Mutating a nanobody against the rhodanese domain of MPST-4

The target was the rhodanese domain of the putative thiosulfate sulfurtransferase MPST-4 from Caenorhabditis elegans.

Target sequence: NFGNIRILDASWTFKPKADVAEYKAKYYNKFGVGMNELKNPEYLAEHINGAAHFNFDIAYYPSEDERFTLYTPEEFSSYVKRLGVFNGDHLVIYGRGKDGGMAAASRAYWTFRYYGYTTVSVLNGGIEAFKLAQGVVQS

Starting nanobody, numbered sequentially along the chain: DVQLVESGGGLVQPGGSLRLSCAASESITRYLVMAWYRQGPGEQRELVAAIFSNGRTDYADSVKGRFTISRDNAKNMVYLLMSNLRPEDTAVYYCNRQGEGPWGQGTQVTVSS

Here is the predicted structure of the unmutated complex.
């Protein structure tokens, strides 16, 4: 009667905005390709056990006006289903680094809220706090 | 950093109404979300209402049907219309982008008979 708990790592490493035309040709609305090619080394090296990566370089697309342009609800749904996120799931989002990555986690949180996900929360203190509480991580 | 200045608070009787304003120091047109929070005496800050860039709104259960959030992108303003106010609504009210600092000074709302 309840969805699964889905843990999402919202890690993002600052980098220059991708070329809009090149991104559109290679990755726009091609989530499988992006997931194969746009990997985050910090997530791969260590993440909370069972966490999927909510990757800002995939979940959004660059446009002339902004770095993180939102997909349509249908396109976004297609991406997050590849992460194992389904309607009714309880989403727990975390970040890493300074202040537990709360800025990135908050962006991810409000993105999900934008698309109508209501059972979503942010793990205070990110992976650092989780590890201090002896939580299980994996590579 | 954006500066956010809250105003419109005051002392009001139960059942009364107030309109809070939030003036932003920069364009809010592309902000994914703007929200109102409140913090009562001895309490943690809590989300009250949110308005998204596409116009959709969300409200805390305790204020649904009584509060209305709106935004005026041309004026860089966010509003909270509060009606049928209750003593439990007494708090300092803050507006914020995504719940991230920095926070403004807020505007005090006191509902007292």
């Amino acid at each position: 009667n309840f969805g699964n708990i889905r843990i999402l790592d919202a890690s993002w490493t600052f980098k220059p905005k991708a070329d809009v035309a090149e991104y559109k040709a290679k990755y726009y609305n091609k989530f499988g390709v992006g997931m194969n090619e746009l990997k985050n080394p910090e997530y791969l090296a260590e993440h909370i056990n069972g966490a999927a990566h909510f990757n800002f370089d995939i979940a959004y697309y660059p446009s002339e006006d902004e770095r993180f342009t939102l997909y349509t609800p249908e396109e976004f749904s297609s991406y997050v289903k590849r992460l194992g996120v389904f309607n009714g799931d309880h989403l727990v989002i975390y970040g890493r680094g300074k202040d537990g990555g709360m800025a990135a986690a908050s962006r991810a949180y409000w993105t999900f809220r934008y698309y109508g996900y209501t059972t979503v929360s942010v793990l205070n203190g990110g992976i650092e706090a989780f590890k201090l509480a002896q939580g299980v991580v994996q590579s | 950093d954006v500066q956010l200045v809250e105003s419109g608070g005051g002392l009001v009787q139960p059942g009364g109404s107030l309109r809070l304003s939030c003036a932003a120091s920069e364009s809010i047109t592309r902000y994914l979300v703007m929200a109102w929070y409140r913090q009562g005496p001895g309490e943690q800050r809590e989300l009250v209402a949110a308005i998204f860039s596409n116009g959709r709104t969300d409200y805390a259960d305790s204020v649904k049907g009584r509060f209305t959030i709106s935004r005026d992108n041309a004026k860089n303003m966010v509003y909270l219309l509060m009606s049928n106010l209750r003593p439990e609504d007494t708090a300092v009210y803050y507006c914020n982008r995504q719940g991230e600092g920095p926070w403004g000074q807020g505007t005090q709302v006191t509902v007292s008979s």

All structures and outcomes here were predicted computationally, and none was tested by experiment.

The first variant changed E to D at position 100, in the binder's CDR3, where the glutamate lay against the target's A103 and S106. Predicted affinity fell. Aspartate kept the charge but made no steady contact, probably because it was a carbon shorter. The starting sequence remained the working design.

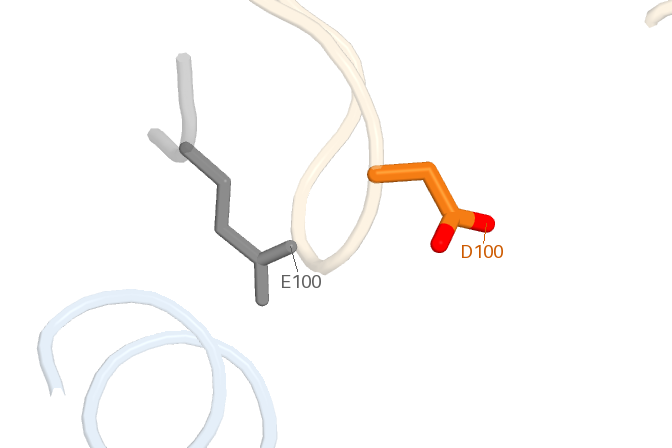
E to D at position 100, with no target residue near enough to draw; close-ups show old side chains in gray, new ones in orange and target residues in blue. Here and below, any dashes link polar atoms that lie close in one sampled model; the text counts only contacts that most of the models share.

Next came two mutations in CDR2, F to M at position 52 and N to Q at position 54. F52 had rested on the target's W110, R113 and Y114, and N54 on Y114. The pair was computed to be strongly unfavorable. No reliable binding arrangement emerged. Flexible methionine may have been a poor substitute for a flat ring among aromatic neighbors, but either mutation could have been responsible.

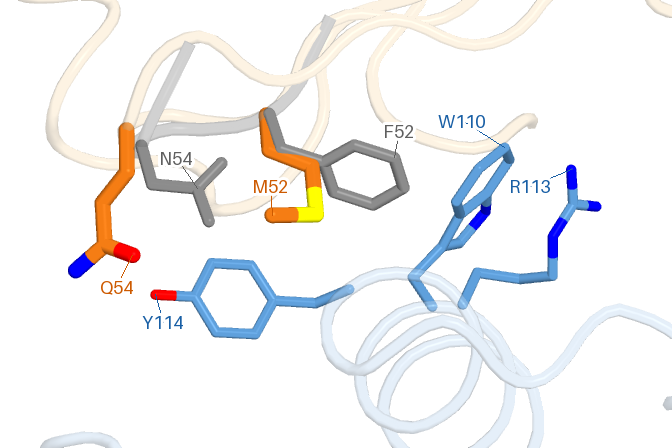
F to M at position 52 and N to Q at position 54, overlaid on the earlier pose with target W110, R113 and Y114.

Further along CDR2, D to P at position 58 replaced an aspartate that formed a salt bridge with the target's R113. Predicted affinity dropped sharply, and the nanobody could not be placed with confidence. Proline has no charge to pair with arginine, and its ring may also have strained the backbone.

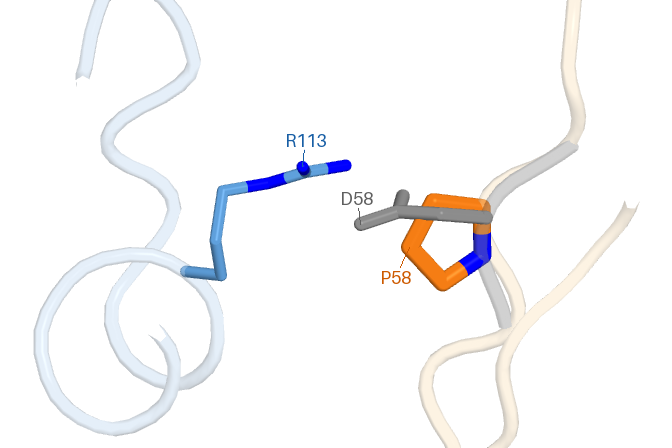
D to P at position 58, overlaid on the earlier pose with target R113.

The binder's R56, also in CDR2, hydrogen-bonded to the backbone of the target's R113 and Y114 and leaned against Y114. Changing R to T at position 56 was expected to reduce affinity greatly. The pose became uncertain, perhaps because threonine was too short to reach those backbone groups.

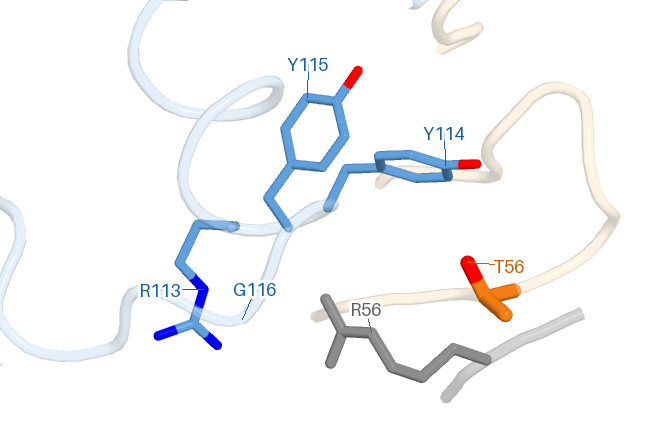
R to T at position 56, beside target R113, Y114, Y115 and G116.

Another variant combined L to Y at position 32, in CDR1, with E to D at position 100. L32 had touched the target's L70, W110, T111 and Y114, while E100 had touched A103 and S106. The combination was computed to be unfavorable.

In a shifted pose, the tyrosine kept leucine's partners and added hydrogen bonds to the target's T111 and the backbone of R107, while D100 formed a salt bridge with R107. The binder's A35 and Y37 reached the target's W110, but its Q98 lost W110 and its N54 lost Y114. The gains may not have covered the losses. Since D100 had already lowered predicted affinity alone, tyrosine's own effect was unclear.

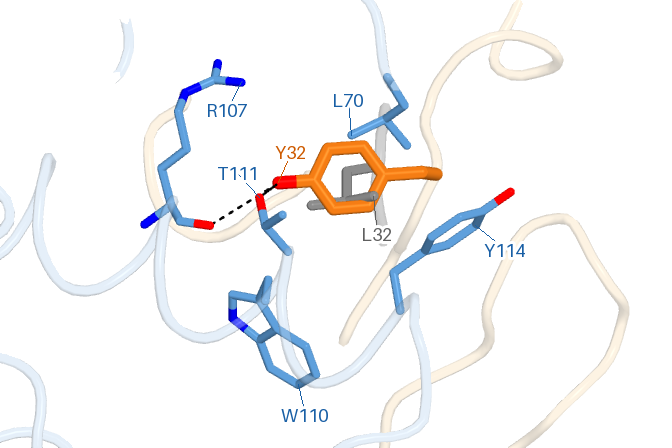
L to Y at position 32, with target L70, R107, W110, T111 and Y114.

Back in CDR2, N to L at position 54 replaced the asparagine lying against the target's Y114. Predicted affinity fell steeply, and no dependable pose was found. Leucine is similar in size, so polarity may have mattered. The earlier glutamine was polar too, though, and the asparagine's particular shape or backbone preferences may also have suited this loop.

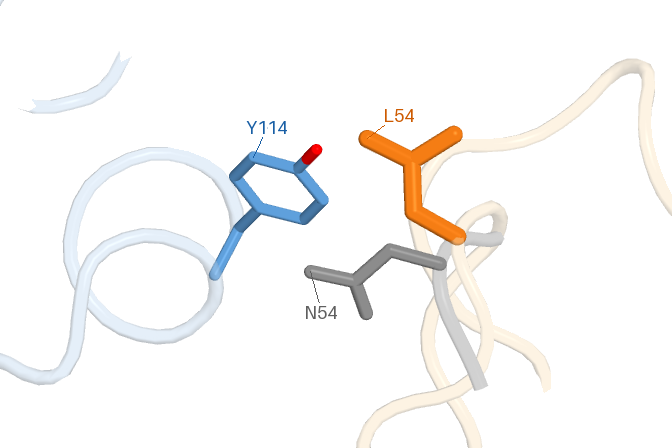
N to L at position 54, overlaid on the earlier pose with target Y114.

A to P at position 50 was then paired with D to K at position 58, both in CDR2. The alanine had sat against the target's W110, and the aspartate had paired with R113. Together they were expected to reduce affinity severely. The complex had no trustworthy geometry. Lysine could have repelled the arginine, and proline could have distorted the backbone, but their effects were not separable.

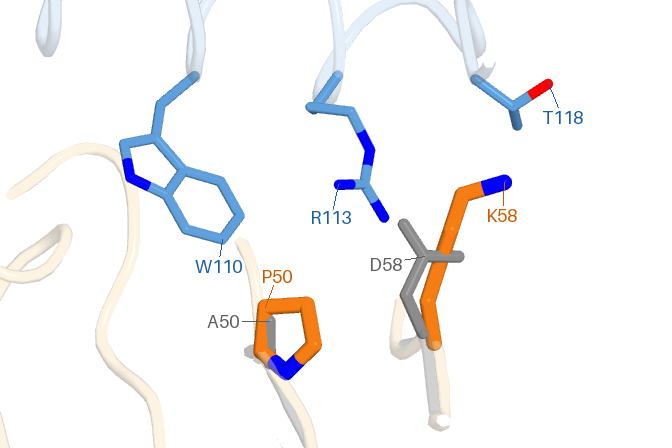
A to P at position 50 and D to K at position 58, overlaid on the earlier pose with target W110, R113 and T118.

The following variant changed R to K at position 56, where arginine touched the target's Y114 and bonded to the backbone of both R113 and Y114. This was computed to be highly unfavorable, and it left the pose unresolved. Lysine preserved the charge, so in this setting the binder may have depended on arginine's longer reach and broad hydrogen-bonding tip.

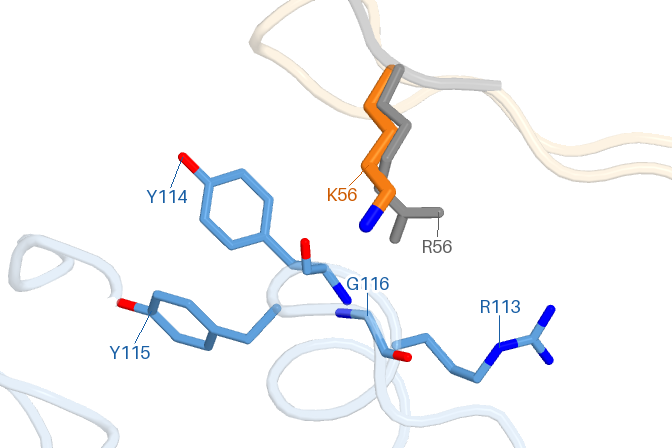
R to K at position 56, overlaid on the earlier pose with target R113, Y114, Y115 and G116.

With A to F at position 50, an aromatic ring replaced the methyl group that met the target's W110. Predicted affinity fell a long way, and no convincing pose remained. Aromatic rings can stack well, but there was probably too little room here. The working design was still the starting sequence.

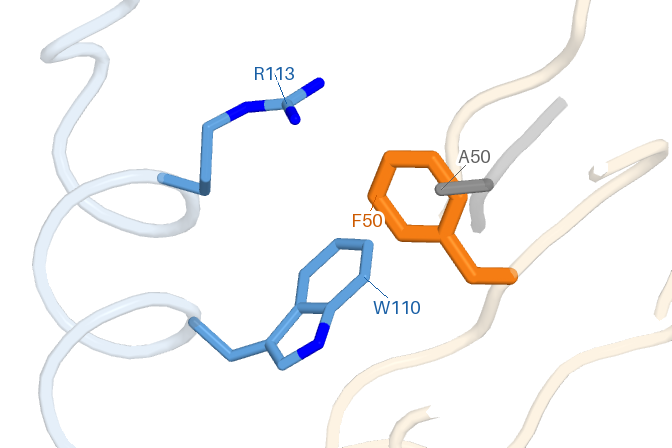
A to F at position 50, beside target W110 and R113.

In CDR1, V to I at position 33 added a carbon to another side chain resting on the target's W110. Predicted affinity rose substantially, and this variant became the working design.

Isoleucine touched both W110 and R107 of the target, and the pose shifted. The binder's L32 left W110 and Y114 for Y60 and F68, its framework Y37 met the target's M102, and its R30 lost a salt bridge with D65. The extra bulk probably settled the nanobody into a better hydrophobic fit, with benefits beyond the mutated residue.

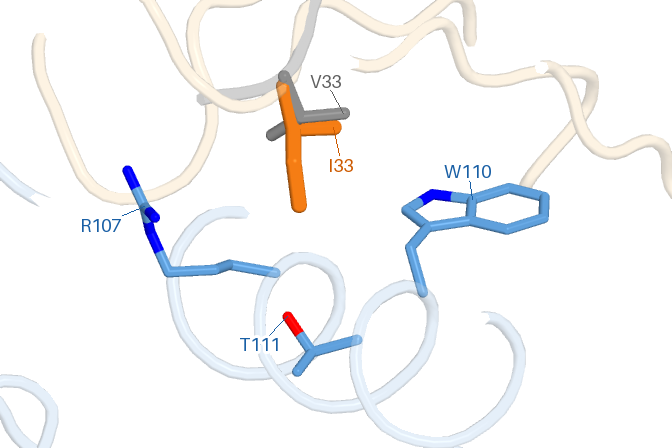
V to I at position 33, with the old binder overlaid on the new pose beside target R107, W110 and T111.

On this background, L to I at position 32 was combined with D to N at position 58. The leucine now lay against the target's Y60, F68 and L70, while the aspartate touched W110 and still paired with R113. The variant was computed to be very unfavorable and gave no reliable pose. Losing the charge at 58 would fit the earlier results there, although the altered branching at 32 could also have contributed.

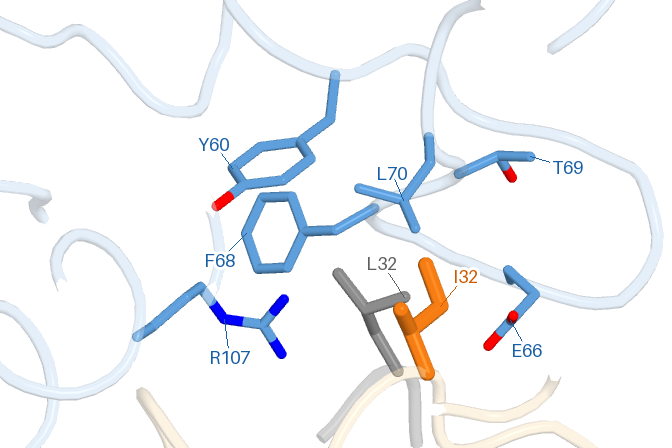
L to I at position 32, among target Y60, E66, F68, T69, L70 and R107.

Then came R to K at position 56 together with G to L at position 99, in CDR3. In the current pose, R56 touched the target's Y114 and bonded to its backbone, while G99 only grazed W12, A103 and A104. The pair was expected to enhance affinity, and both mutations entered the working design.

Lysine kept the contacts with Y114, and leucine reached the target's aromatic W12, F56 and F68. The binder's L47 gained contact with M102, while its Q98 lost a hydrogen bond to the backbone of R107. Filling the aromatic pocket was a plausible source of the gain, but neither mutation was tested alone on this background. Lysine may have been tolerated this time because arginine was no longer bonding to the target's R113.

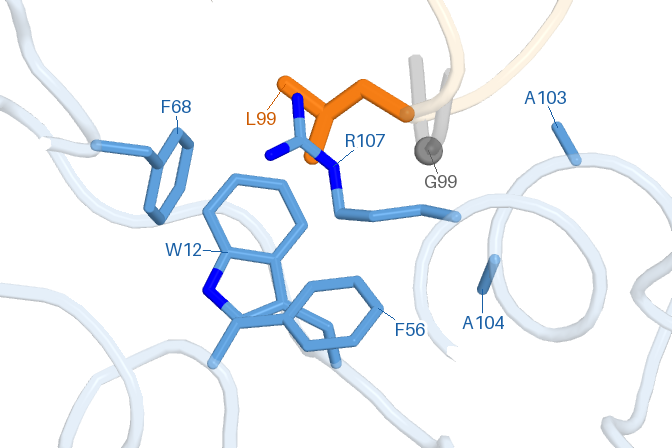
G to L at position 99, with target W12, F56, F68, A103, A104 and R107.

L to I at position 99 then reshaped the side chain facing the target's W12, F56 and F68. Predicted affinity was essentially unchanged. Isoleucine met the same aromatic residues, suggesting that the pocket accepted either branching pattern. The binder's K64 was no longer near the like-charged target R113, but this brought no evident benefit. Leucine was retained.

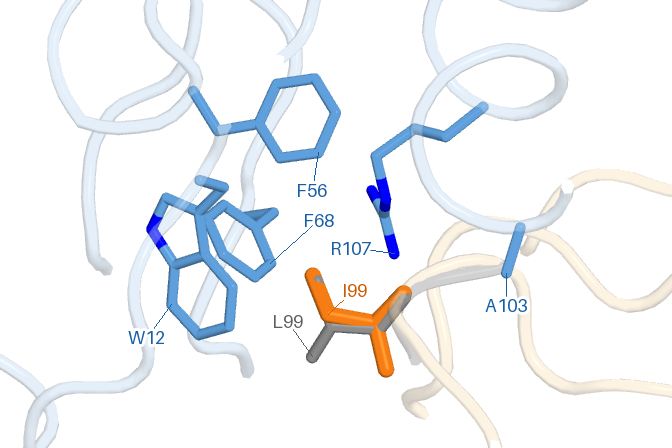
L to I at position 99, with target W12, F56, F68, A103 and R107.

Changing L to R at position 32 put a charge where leucine had nestled against the target's Y60, F68 and L70. This was expected to reduce affinity markedly. Arginine held on to L70 alone. The binder's Y37 and L47 also lost the target's M102, and its S53 lost a hydrogen bond to E66. A long, charged side chain apparently suited this hydrophobic patch poorly.

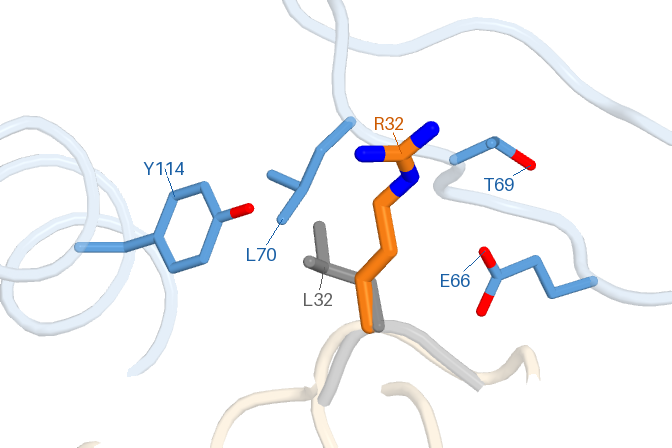
L to R at position 32, with the old binder overlaid on the new pose beside target E66, T69, L70 and Y114.

L to P at position 99 again replaced the leucine touching the target's W12, F56 and F68. The mutation was computed to be roughly neutral. Proline contacted W12, F56 and R107, and its backbone hydrogen-bonded to that of A104. Around the target's D99, the binder's W103 gained contact while its R45 lost a salt bridge. These exchanges may have balanced out, and the working design kept leucine.

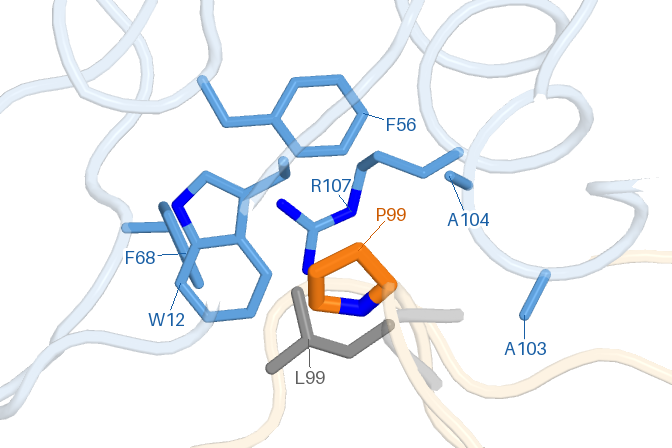
P replacing L at position 99, with target W12, F56, F68, A103, A104 and R107.

In CDR1, R to K at position 30 replaced an arginine that lay against the target's D65 and hydrogen-bonded to its backbone. Predicted affinity hardly moved. Lysine only brushed D65, E66 and R67, and the binder's Q98 lost a hydrogen bond to the target's S106. Those interactions seemed to contribute little, though arginine stayed in the working design.

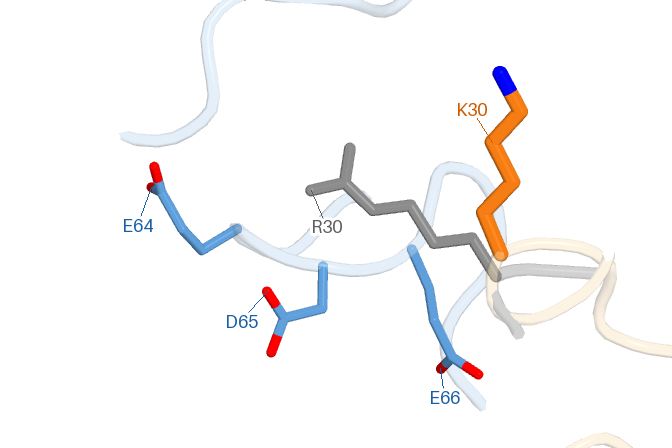
R to K at position 30, near target E64, D65 and E66.

With L to S at position 32, a small polar residue replaced the leucine against the target's Y60, F68 and L70. Predicted affinity fell sharply. Serine touched L70 and hydrogen-bonded to E66, and the binder's R30 and R97 formed salt bridges with the target's D65 and E66, respectively. However, the aromatic contacts disappeared, along with the binder's hold on M102 through Y37 and L47 and on D99 through R45. As with arginine at position 32, polar character seemed a poor exchange for hydrophobic packing.

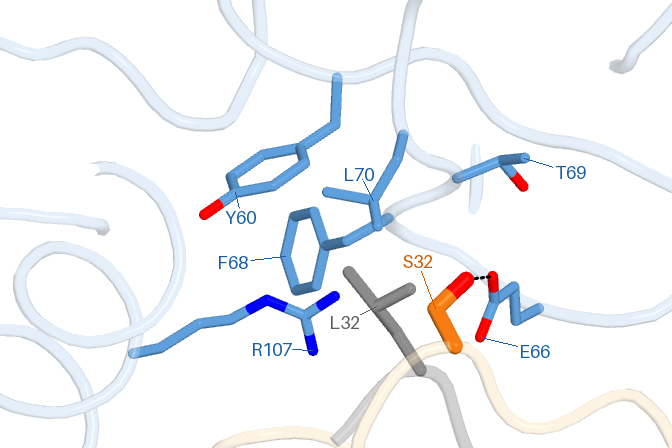
L to S at position 32, among target Y60, E66, F68, T69, L70 and R107.

A further variant joined A to H at position 50 with Y to K at position 59, both in CDR2. A50 had rested on the target's W110, whereas Y59 had only skimmed W110 and R113. The pair was computed to be strongly unfavorable, with no credible pose. Crowding by histidine would agree with the phenylalanine result, but a contribution from lysine could not be excluded.

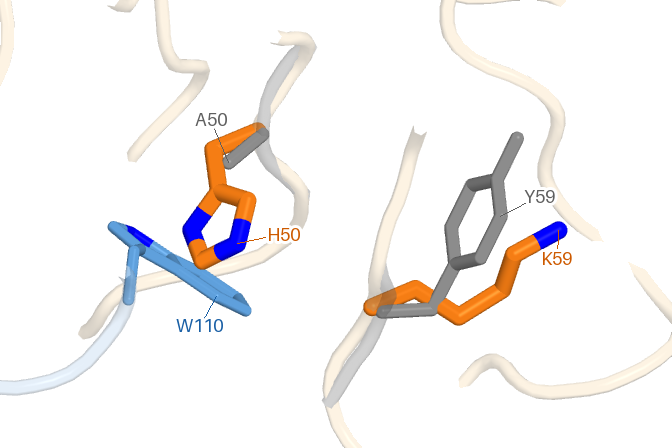
A to H at position 50 and Y to K at position 59, overlaid on the earlier pose with target W110.

The best design overall therefore carried V to I at position 33, R to K at position 56 and G to L at position 99. Its predicted affinity was far above that of the start, and its interface was modelled with confidence.

Final sequence: DVQLVESGGGLVQPGGSLRLSCAASESITRYLIMAWYRQGPGEQRELVAAIFSNGKTDYADSVKGRFTISRDNAKNMVYLLMSNLRPEDTAVYYCNRQLEGPWGQGTQVTVSS

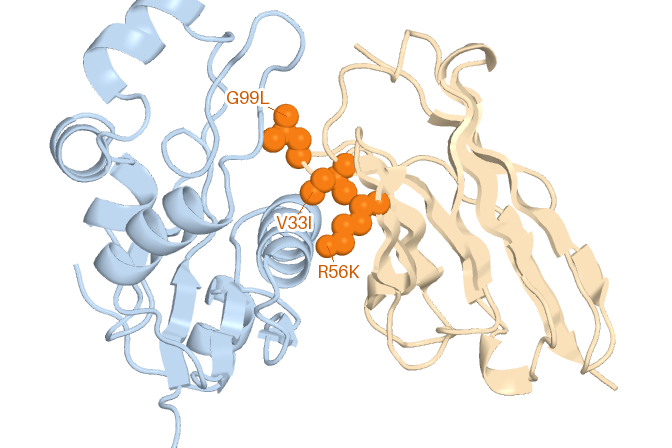
The whole final complex, with the target in pale blue, the binder in pale orange and side chains that differ from the start as orange spheres.

Taken together, the predictions favored a close hydrophobic fit around the target's helical W110, supplied by the binder's I33, L47, A50 and F52. Isoleucine was preferred to valine at 33, while position 50 appeared to need a small residue. They also favored leucine at binder position 32, against the target's Y60, F68 and L70, and a nonpolar side chain at 99, facing W12 and F56, where leucine, isoleucine and proline were comparable.

Along CDR2, the predictions favored keeping the binder's D58 opposite the target's R113, and F52, N54 and a long basic residue at 56 beside Y114. Lysine served at 56 only in the company of I33 and L99, whereas position 30 accepted either arginine or lysine. They argued against bulk at 50, arginine or serine at 32, leucine at 54, removing the negative charge at 58, and shortening E100 in the starting pose. On this target, additional hydrogen bonds and salt bridges were not predicted to make up for lost packing.